How does a small protein hold on to a surface that is mostly grease, yet carries a few charges? The target is the DUF2147 domain-containing protein from Acidocella sp. The site offers Phe11, Leu15 and Pro18 from helices, Tyr119 and Leu144 from strands, and a loop running through Val137, Ala138, Leu139, Val141 and Phe142. Among them sit two charged residues, Asp115 and Arg134. A binder must cover the grease without stranding those charges away from water or a partner.

Target sequence: MRRNGYLALLFGALLFAPLTPAHATPSTVAASGQMMDEPPIGRWMTPDRDAVIQIAPCGTELCGQIVGMVLQPTDPVPRDWTGASLCGLTIIHAAAEREGDGRVLWRGSIINPHDGAAYHAQLTVGADHRLHLRGYVALPVFGLTQRWTAYNGPDATMDCRLSPTPRPMMTSASS

Our binder is a 72-residue minibinder, with one long helix and several strands facing the site.

Starting design: MRYKVEFENEEEMREMLEEVKEFMRKLGIPLYPSENPRGKILLQTDDGAFVKINGEYEVWSQEDLEEYKRSQ

Here is the predicted structure of the unmutated complex.
Amino acid sequence: MRRNGYLALLFGALLFAPLTPAHATPSTVAASGQMMDEPPIGRWMTPDRDAVIQIAPCGTELCGQIVGMVLQPTDPVPRDWTGASLCGLTIIHAAAEREGDGRVLWRGSIINPHDGAAYHAQLTVGADHRLHLRGYVALPVFGLTQRWTAYNGPDATMDCRLSPTPRPMMTSASS
Amino acid sequence: MRYKVEFENEEEMREMLEEVKEFMRKLGIPLYPSENPRGKILLQTDDGAFVKINGEYEVWSQEDLEEYKRSQ
């Protein structure tokens, strides 16, 4: 049985797992060749590689929706804190805000689907082609930044199942 | 980059700090004890610090914090 912590990676205990494998990503030094304030639209794999979140327009905002979960064949589809399926759950809402230097920042909220806790969120796409998601309370300094990778793998089933796969993390420009 | 933060009173600030400490403890985000006797660093993280200087509250980046520590 899989632990219910797969989506807790968004802001649960797994997000700050003591190993912090994102710390071991010296390969994030690709900042010298890239730029752009591109909106964070697309499909994104969470750092522990257990969920795919699709960020897309929803009215004048962007919404992030769970569209894939890496599950063993016998695992039930996880449910949120109300007992509803995690599949299709919207966990991110963000609106464009212009900074003083003219750049666009996407700011809003993210929900931990396991306990319903909501946090402030800031989203950017970095020169490394990753989604940089900062979740915080009160002030941005009180938070944690995750880096989500573009997901170019197969679509999940209708109930958001993705097979466990040995695929390495992908930062392909082909997406 | 430093910026000021305003509160209606000290109790509002303390309530915010307790909420932040609980959040960071729950998620396992490290908080570092203040060892600076010259300033009043209220919280220190990997990303910066929340400080009280000359009766005002500020947020400092990690670079600001390091500059301050060098000047002590």
């Amino acid at each position: 049985m899989r632990r219910n912590g797969y989506l807790a990676l968004l802001f649960g205990a797994l997000l700050f797992a003591p190993l912090t494998p994102a710390h071991a990503t010296p390969s994030t030094v690709a900042a010298s060749g890239q730029m752009m304030d591109e909106p964070p639209i697309g499909r994104w794999m969470t750092p522990d590689r257990d969920a795919v979140i699709q960020i897309a327009p929803c009215g004048t905002e962007l919404c992030g929706q769970i569209v894939g979960m890496v599950l063993q064949p016998t695992d039930p589809v996880p449910r949120d804190w109300t007992g509803a399926s995690l599949c299709g759950l919207t966990i991110i809402h963000a609106a464009a805000e212009r900074e003083g230097d003219g750049r666009v920042l996407w700011r809003g909220s993210i929900i931990n689907p396991h306990d319903g806790a909501a946090y402030h969120a800031q989203l950017t796409v970095g020169a490394d082609h990753r989604l940089h998601l900062r979740g915080y309370v009160a002030l941005p300094v009180f938070g944690l930044t995750q880096r989500w990778t573009a997901y170019n793998g197969p679509d999940a089933t209708m109930d958001c199942r993705l097979s466990p796969t040995p695929r390495p993390m992908m930062t392909s420009a082909s997406s | 980059m430093r910026y000021k933060v305003e509160f209606e009173n000290e109790e509002e600030m303390r309530e915010m700090l307790e909420e932040v400490k609980e959040f960071m403890r729950k998620l396992g985000i490290p908080l570092y004890p203040s060892e600076n006797p010259r300033g009043k660093i209220l919280l220190q993280t990997d990303d910066g610090a929340f400080v009280k200087i000359n009766g005002e509250y500020e947020v400092w980046s990690q670079e600001d914090l390091e500059e301050y520590k060098r000047s002590q």

Structures and outcomes alike are computed, not measured: each effect comes from comparing how a structure prediction model scores the interfaces.

Trial one changes the middle of the helix and a loop. Would the F23L, D47V variant be a stronger or a weaker candidate for binding the target?

Result: Weaker, it seems, and by a large margin, so the starting design stands. Binder Phe23 packs against target Tyr119 and Val137, while binder Asp47 forms a salt bridge with target Arg134. The variant's predicted pose is too uncertain to read new contacts from. Leucine has no aromatic ring and valine no charge, so both swaps may cost something; the trial cannot divide the blame.

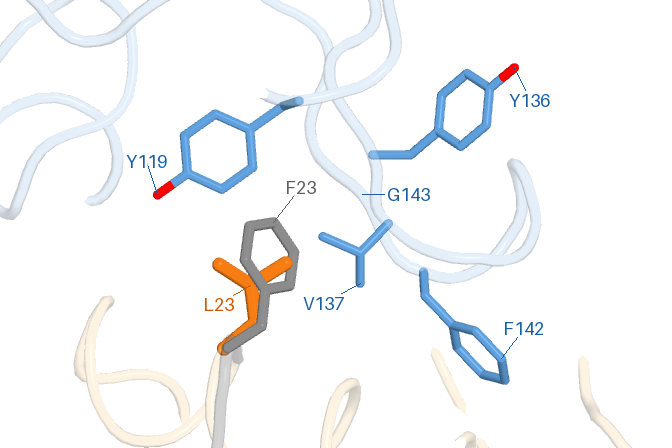
F23L laid onto the earlier design's pose, with the old side chain gray, the new one orange and target residues, including Tyr119 and Val137, blue. Throughout, dashed lines are the polar contacts of just the one model drawn; only those that persist from model to model count as bonds in the text.

Next come one helix residue and two strand residues. Is the V20I, F50K, V59I variant predicted to be the better binder here?

Result: No, predicted far worse; nothing is carried forward. In the best design so far, Val20 touches target Phe142, Phe50 covers Leu139 and Phe142, and Val59 rests on Val141. The variant yields no trustworthy pose. A likely contributor is Lys50, which brings a positive charge to a greasy patch, but three swaps arrive together.

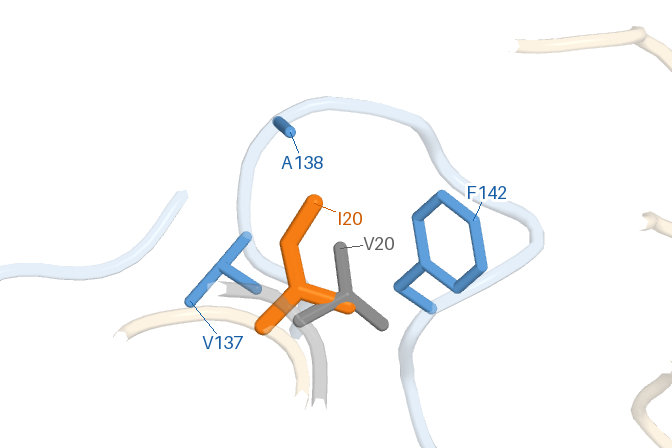
V20I, shown with target residues Val137, Ala138 and Phe142.

Now two neighbours near the end of the helix. Answer with up, down, or flat: how does the K26A, L27V variant affect binding?

Result: Down, plainly, by prediction, and the best design so far is unchanged. Lys26 has no steady contact to lose at this stage, whereas Leu27 packs against target Phe11 and Gly12. Valine is smaller than leucine and may fill that space less well, though the variant's own pose is too doubtful to confirm it.

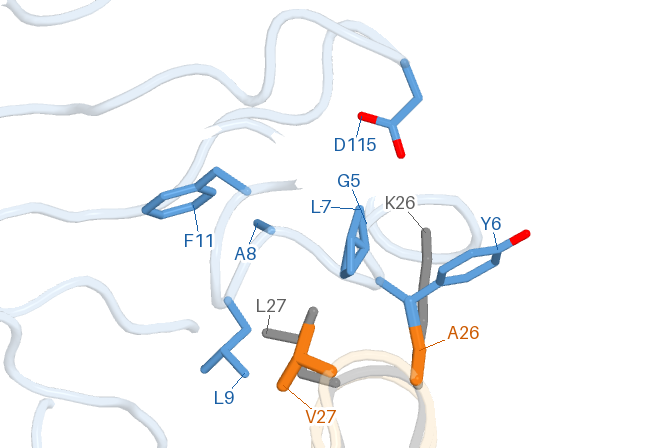
K26A and L27V, shown with target residues including Phe11 and Asp115.

Stay on the helix, and add a strand residue opposite the same loop. Characterise the effect of M24F, T45V on binding to the target.

Result: Favourable: predicted binding improves, and both swaps are carried forward. Met24 touches target Phe142; Phe24 touches Phe142 and Gly143. Thr45 also touches Phe142, and Val45 adds Val141. Binder Met16 gains Phe142 as well. Trading a polar side chain for a greasy one, and adding a ring, plausibly suits this surface, though the shares are unknown.

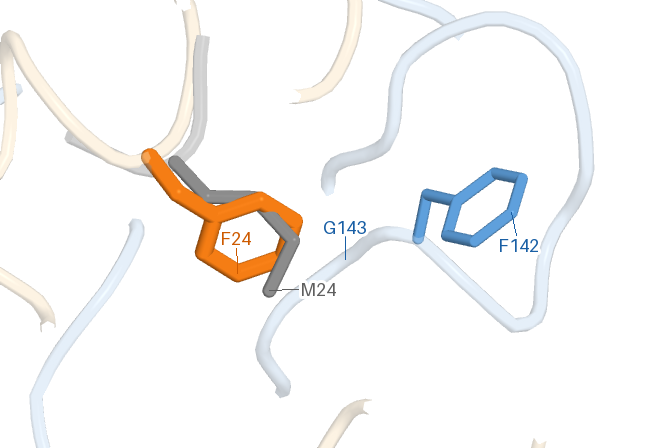
M24F, shown with target residues Phe142 and Gly143.

Return to position 27, along with two loop residues. Before I put L27F, I29V, D46E on the order sheet, tell me: does it hurt binding to the target?

Result: No, it actually helps, according to the prediction, and all three swaps are kept. In the current pose Leu27 packs on target Leu144; Phe27 keeps that and adds Tyr119. Val29 holds Ile29's contact with Leu144, and residue 46 has no steady contact before or after. The pose shifts and Met16 loses Leu139. The larger, aromatic Phe27 is the likeliest source of the gain, but it isn't isolated.

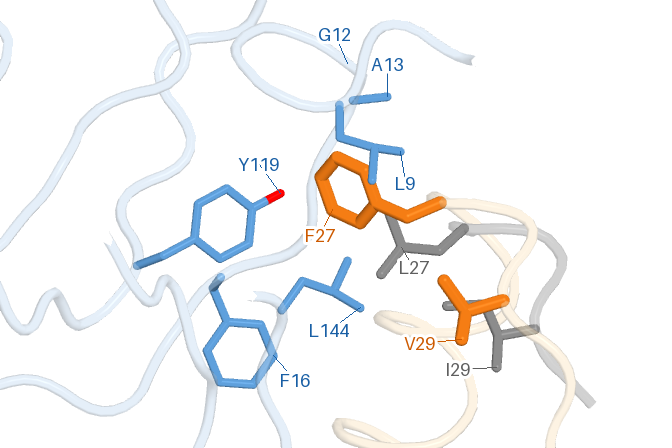
L27F and I29V, shown with target residues including Tyr119 and Leu144.

What about a residue near the start of the chain and one in a strand? Would the R2N, F50I variant be a stronger or a weaker candidate for binding the target?

Result: Weaker, it seems, and far weaker; the best design so far stays. Yet Arg2 and Asn2 both lack steady contacts, and residue 50 touches target Phe142 either way. Nearby, Leu43 loses Phe142, while Val59 gives up Val141 for Leu139 and Phe142. These modest changes don't account for so large a drop.

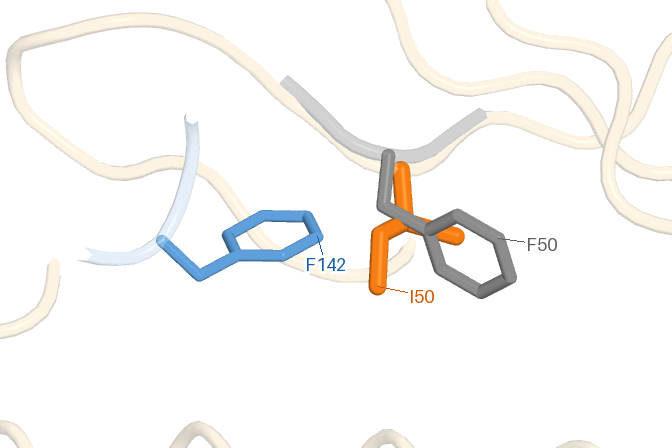
F50I, with the old binder laid onto the new pose and target residue Phe142 shown.

Keep F50I in mind and pair it with a different strand swap. Is the V5Y, F50I variant predicted to be the better binder here?

Result: Yes, predicted better, and both swaps are carried forward. Tyr5 stays on target Leu139, as Val5 was, and Ile50 stays on Phe142. The pose shifts: Met16 exchanges Phe142 for Leu139, Val59 exchanges Val141 for Leu139, and Asp47 now also touches Val141. Tyrosine's larger aromatic side chain may cover Leu139 better. Evidently F50I can be tolerated in the right company.

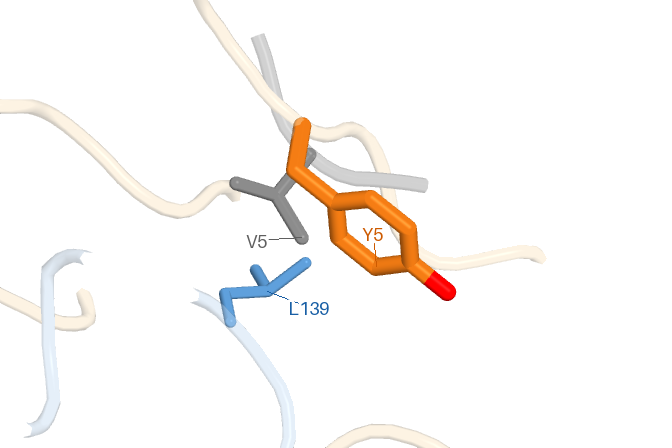
V5Y, shown with target residue Leu139.

Two helix positions and a loop position come next. Answer with up, down, or flat: how does the M16Y, F27K, E46D variant affect binding?

Result: Down, and steeply, by prediction; no swap is kept. Met16 packs on target Ala138 and Leu139, and Phe27 on Gly12, Tyr119 and Leu144, while Glu46 has no steady contact. The new pose can't be trusted. Replacing a greasy ring with charged Lys27 is a plausible cause, with M16Y possibly adding to it.

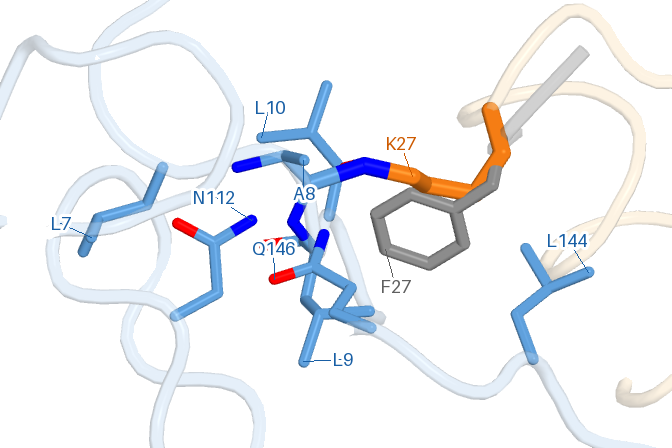
F27K, shown with target residues including Asn112 and Leu144.

Can a bigger side chain on the helix go with a smaller one on a strand? Characterise the effect of E19W, V59A on binding to the target.

Result: Unfavourable: predicted binding suffers badly, and the best design so far remains. Glu19 packs on target Val137; Trp19 reaches Ala138 too. Val59 touches Leu139 and Phe142, but the smaller Ala59 keeps only Phe142. That lost coverage may matter, and the extra tryptophan contact evidently doesn't make up for whatever is lost.

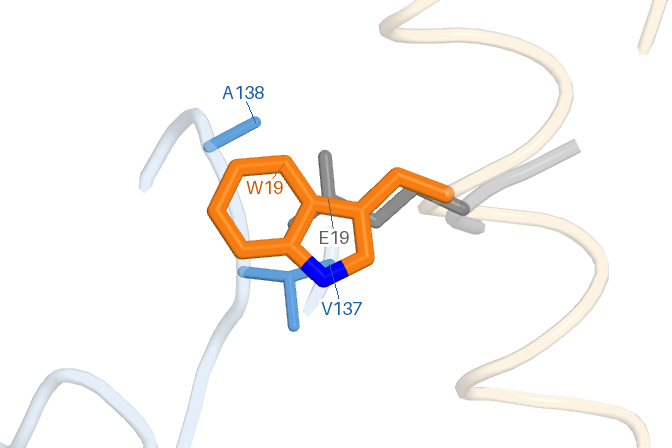
E19W, shown with target residues Val137 and Ala138.

Back to Phe23, now with a loop neighbour. Before I put F23M, V29W on the order sheet, tell me: does it hurt binding to the target?

Result: Yes, binding suffers greatly in the prediction, so neither swap is kept. Phe23 packs on target Tyr119, Val137, Gly143 and Leu144; Met23 retains only Val137. Trp29 keeps Leu144 and adds Gly143. Elsewhere, Phe24 loses Leu144 and Lys26 loses its hydrogen bond to Tyr119. Methionine is greasy but has no ring, which may be why it is a poor stand-in.

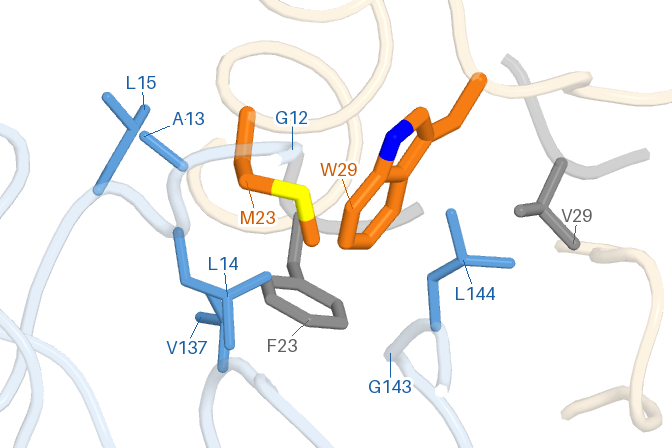
F23M and V29W, shown with target residues including Val137, Gly143 and Leu144.

Three positions now: helix, loop and strand. Would the E19I, E46I, I50P variant be a stronger or a weaker candidate for binding the target?

Result: Weaker, it seems, by a wide margin; the best design so far holds. Glu19 sits on target Val137 and Ile50 on Phe142, while Glu46 makes no steady contact. No reliable pose emerges for the variant. Proline generally fits poorly within a strand, so I50P is a reasonable suspect, though not a proven one.

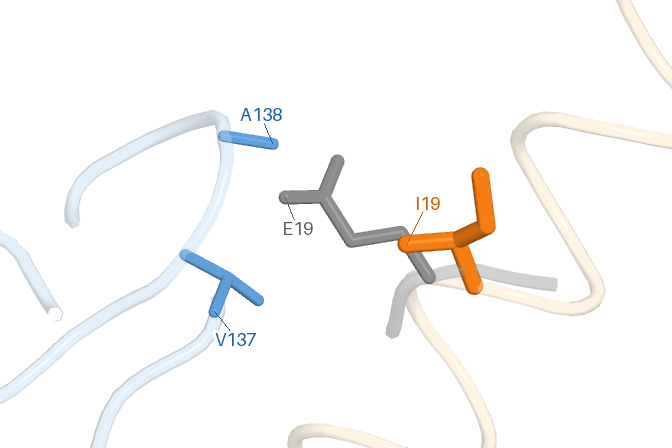
E19I laid onto the earlier design's pose, shown with target residues Val137 and Ala138.

Two helix positions again. Is the E19P, F27H variant predicted to be the better binder here?

Result: No, predicted far worse, and it is set aside. Pro19 has only a marginal contact with target Val137. His27 loses Phe27's steady contacts with Gly12, Tyr119 and Leu144, the pose shifts, and Phe24 lets go of Gly143. Histidine is aromatic but more polar, which may suit this greasy pocket less; proline within a helix may add to the damage.

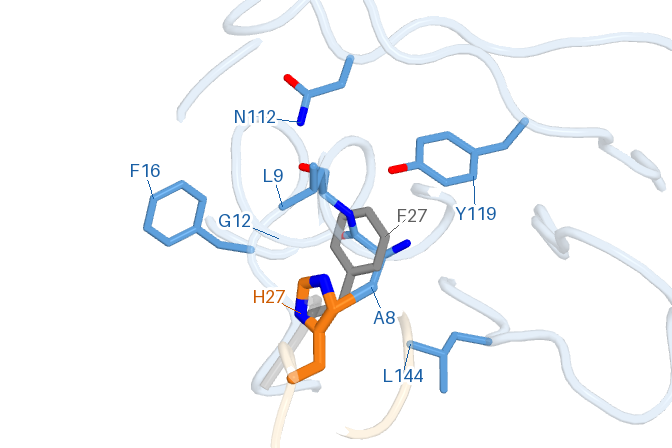
F27H, shown with target residues including Gly12, Tyr119 and Leu144.

Consider a greasy swap beside a charge-preserving one. Answer with up, down, or flat: how does the F24L, K26R variant affect binding?

Result: Down, a long way, by prediction; Phe24 and Lys26 stay. Arg26 retains both the salt bridge with target Asp115 and the hydrogen bond to Tyr119. Leu24, however, has none of Phe24's steady contacts with Phe142, Gly143 and Leu144. The contacts therefore point towards the missing ring at 24, without strictly clearing K26R.

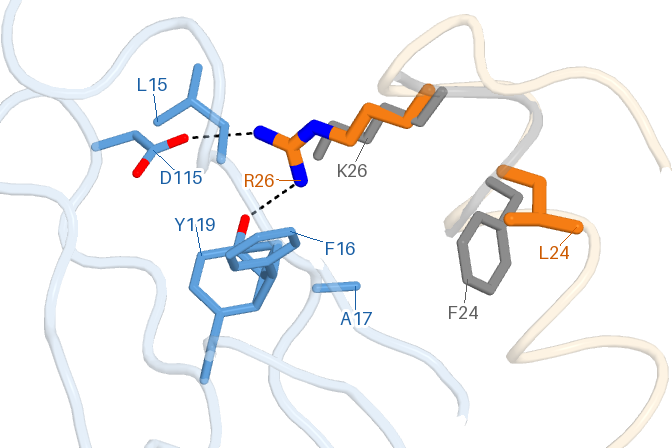
F24L and K26R, with the old binder laid onto the new pose and target residues including Asp115 and Tyr119 shown.

Now the first strand, plus a helix residue that has no steady contact. Characterise the effect of K4L, E11K on binding to the target.

Result: Favourable: predicted binding improves, and both swaps are carried forward. Lys4 has no steady contact, whereas Leu4 packs on target Val141. Residue 11 touches nothing steadily before or after. A greasy side chain meeting a greasy one is the likely reason, though E11K comes along untested on its own.

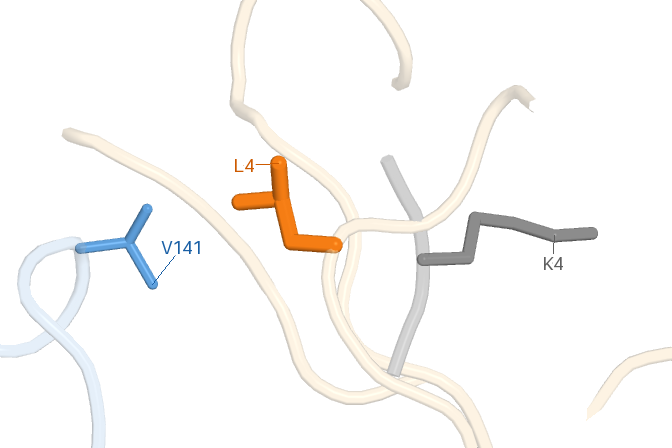
K4L, shown with target residue Val141.

What if both charged partners lose their charge, with a small helix change besides? Before I put V20L, K26Q, D47S on the order sheet, tell me: does it hurt binding to the target?

Result: Yes, binding suffers heavily in the prediction, and the best design so far is kept. Lys26 pairs with target Asp115 and Asp47 with target Arg134; neither glutamine nor serine carries a charge to replace those salt bridges. That probably contributes, but the pose is unreliable, and Val20, which packs on Phe142, changes too.

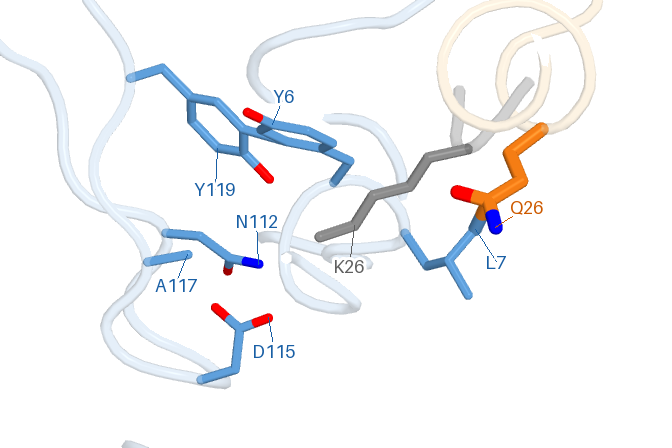
K26Q, shown with target residues including Asp115 and Tyr119.

Turn to two loop residues. Would the Y32K, N54D variant be a stronger or a weaker candidate for binding the target?

Result: Neither; it seems about equivalent in the prediction, and the swaps are not adopted. Neither position has a steady target contact, before or after. Away from the interface, even a change of charge may matter little.

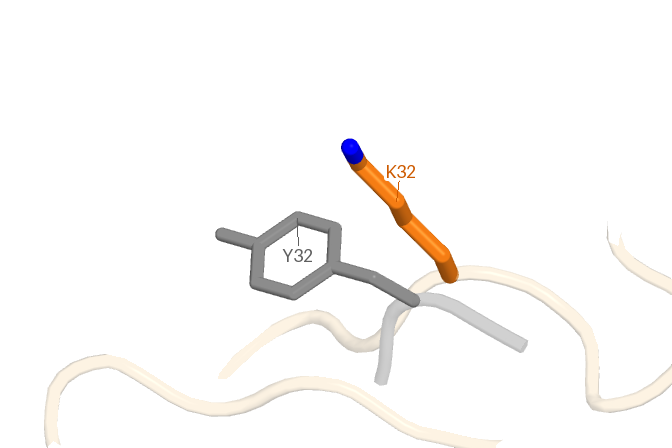
Y32K, with no target residue close enough to be drawn.

Finally, two acidic residues, one in a loop and one in the helix, become basic. Is the E8K, E18R variant predicted to be the better binder here?

Result: No, predicted comparable, so the best design so far keeps Glu8 and Glu18. Again neither position steadily touches the target in either version, which fits the flat outcome.

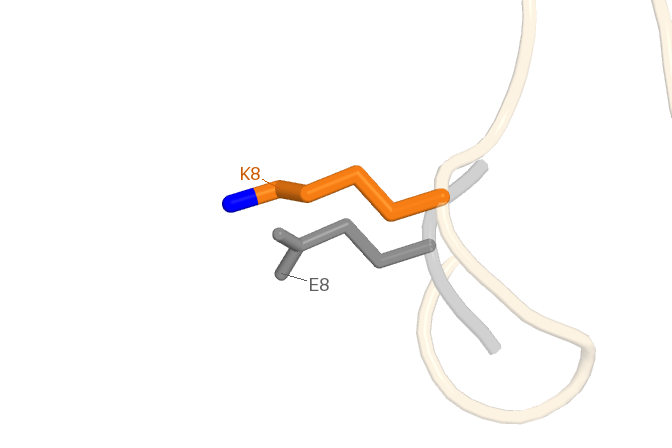
E8K, with no target residue close enough to be drawn.

The overall best is therefore the design that took up K4L and E11K, on top of the swaps kept earlier. It is predicted to be far better than the start.

Final design: MRYLYEFENEKEMREMLEEVKEFFRKFGVPLYPSENPRGKILLQVEDGAIVKINGEYEVWSQEDLEEYKRSQ

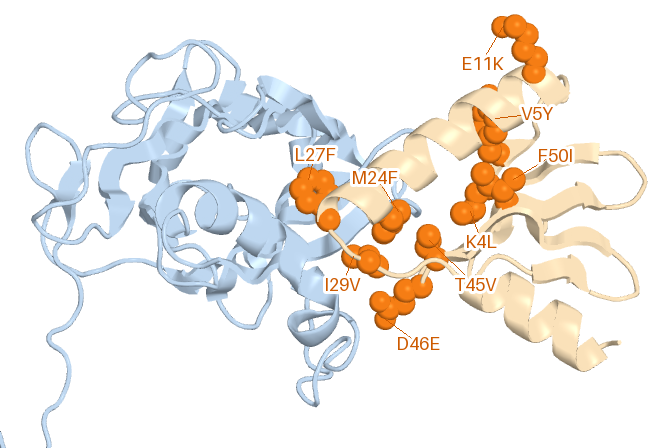
The whole final complex, with the target pale blue, the binder pale orange, and the side chains that differ from the start shown as orange spheres.

So what does this target want from a binder? The predictions favor an aromatic, greasy ridge on the helix: Phe23, Phe24 and Phe27, set against target Tyr119, Phe142, Gly143 and Leu144. Leucine or methionine at 23, leucine at 24, and valine, lysine or histidine at 27 all appear in weaker variants, though always with a partner swap. Around that ridge, they favor greasy strand residues: Leu4 by Val141, Tyr5 by Leu139, and Val45 by Phe142. Position 50 accepts isoleucine in one setting but not another, while lysine and proline there appear only in poor variants.

The charges want answers too. Keep Lys26 for target Asp115 and Asp47 for target Arg134; every variant that removes either charge is predicted to be weaker, though none tests one alone. Be cautious at Met16, Glu19, Val20 and Val59, where every swap tried belongs to a much weaker combination. Positions without steady contacts, such as 8, 18, 32 and 54, look freer to change. Above all, avoid putting charge into the greasy patch or trimming the rings that cover it.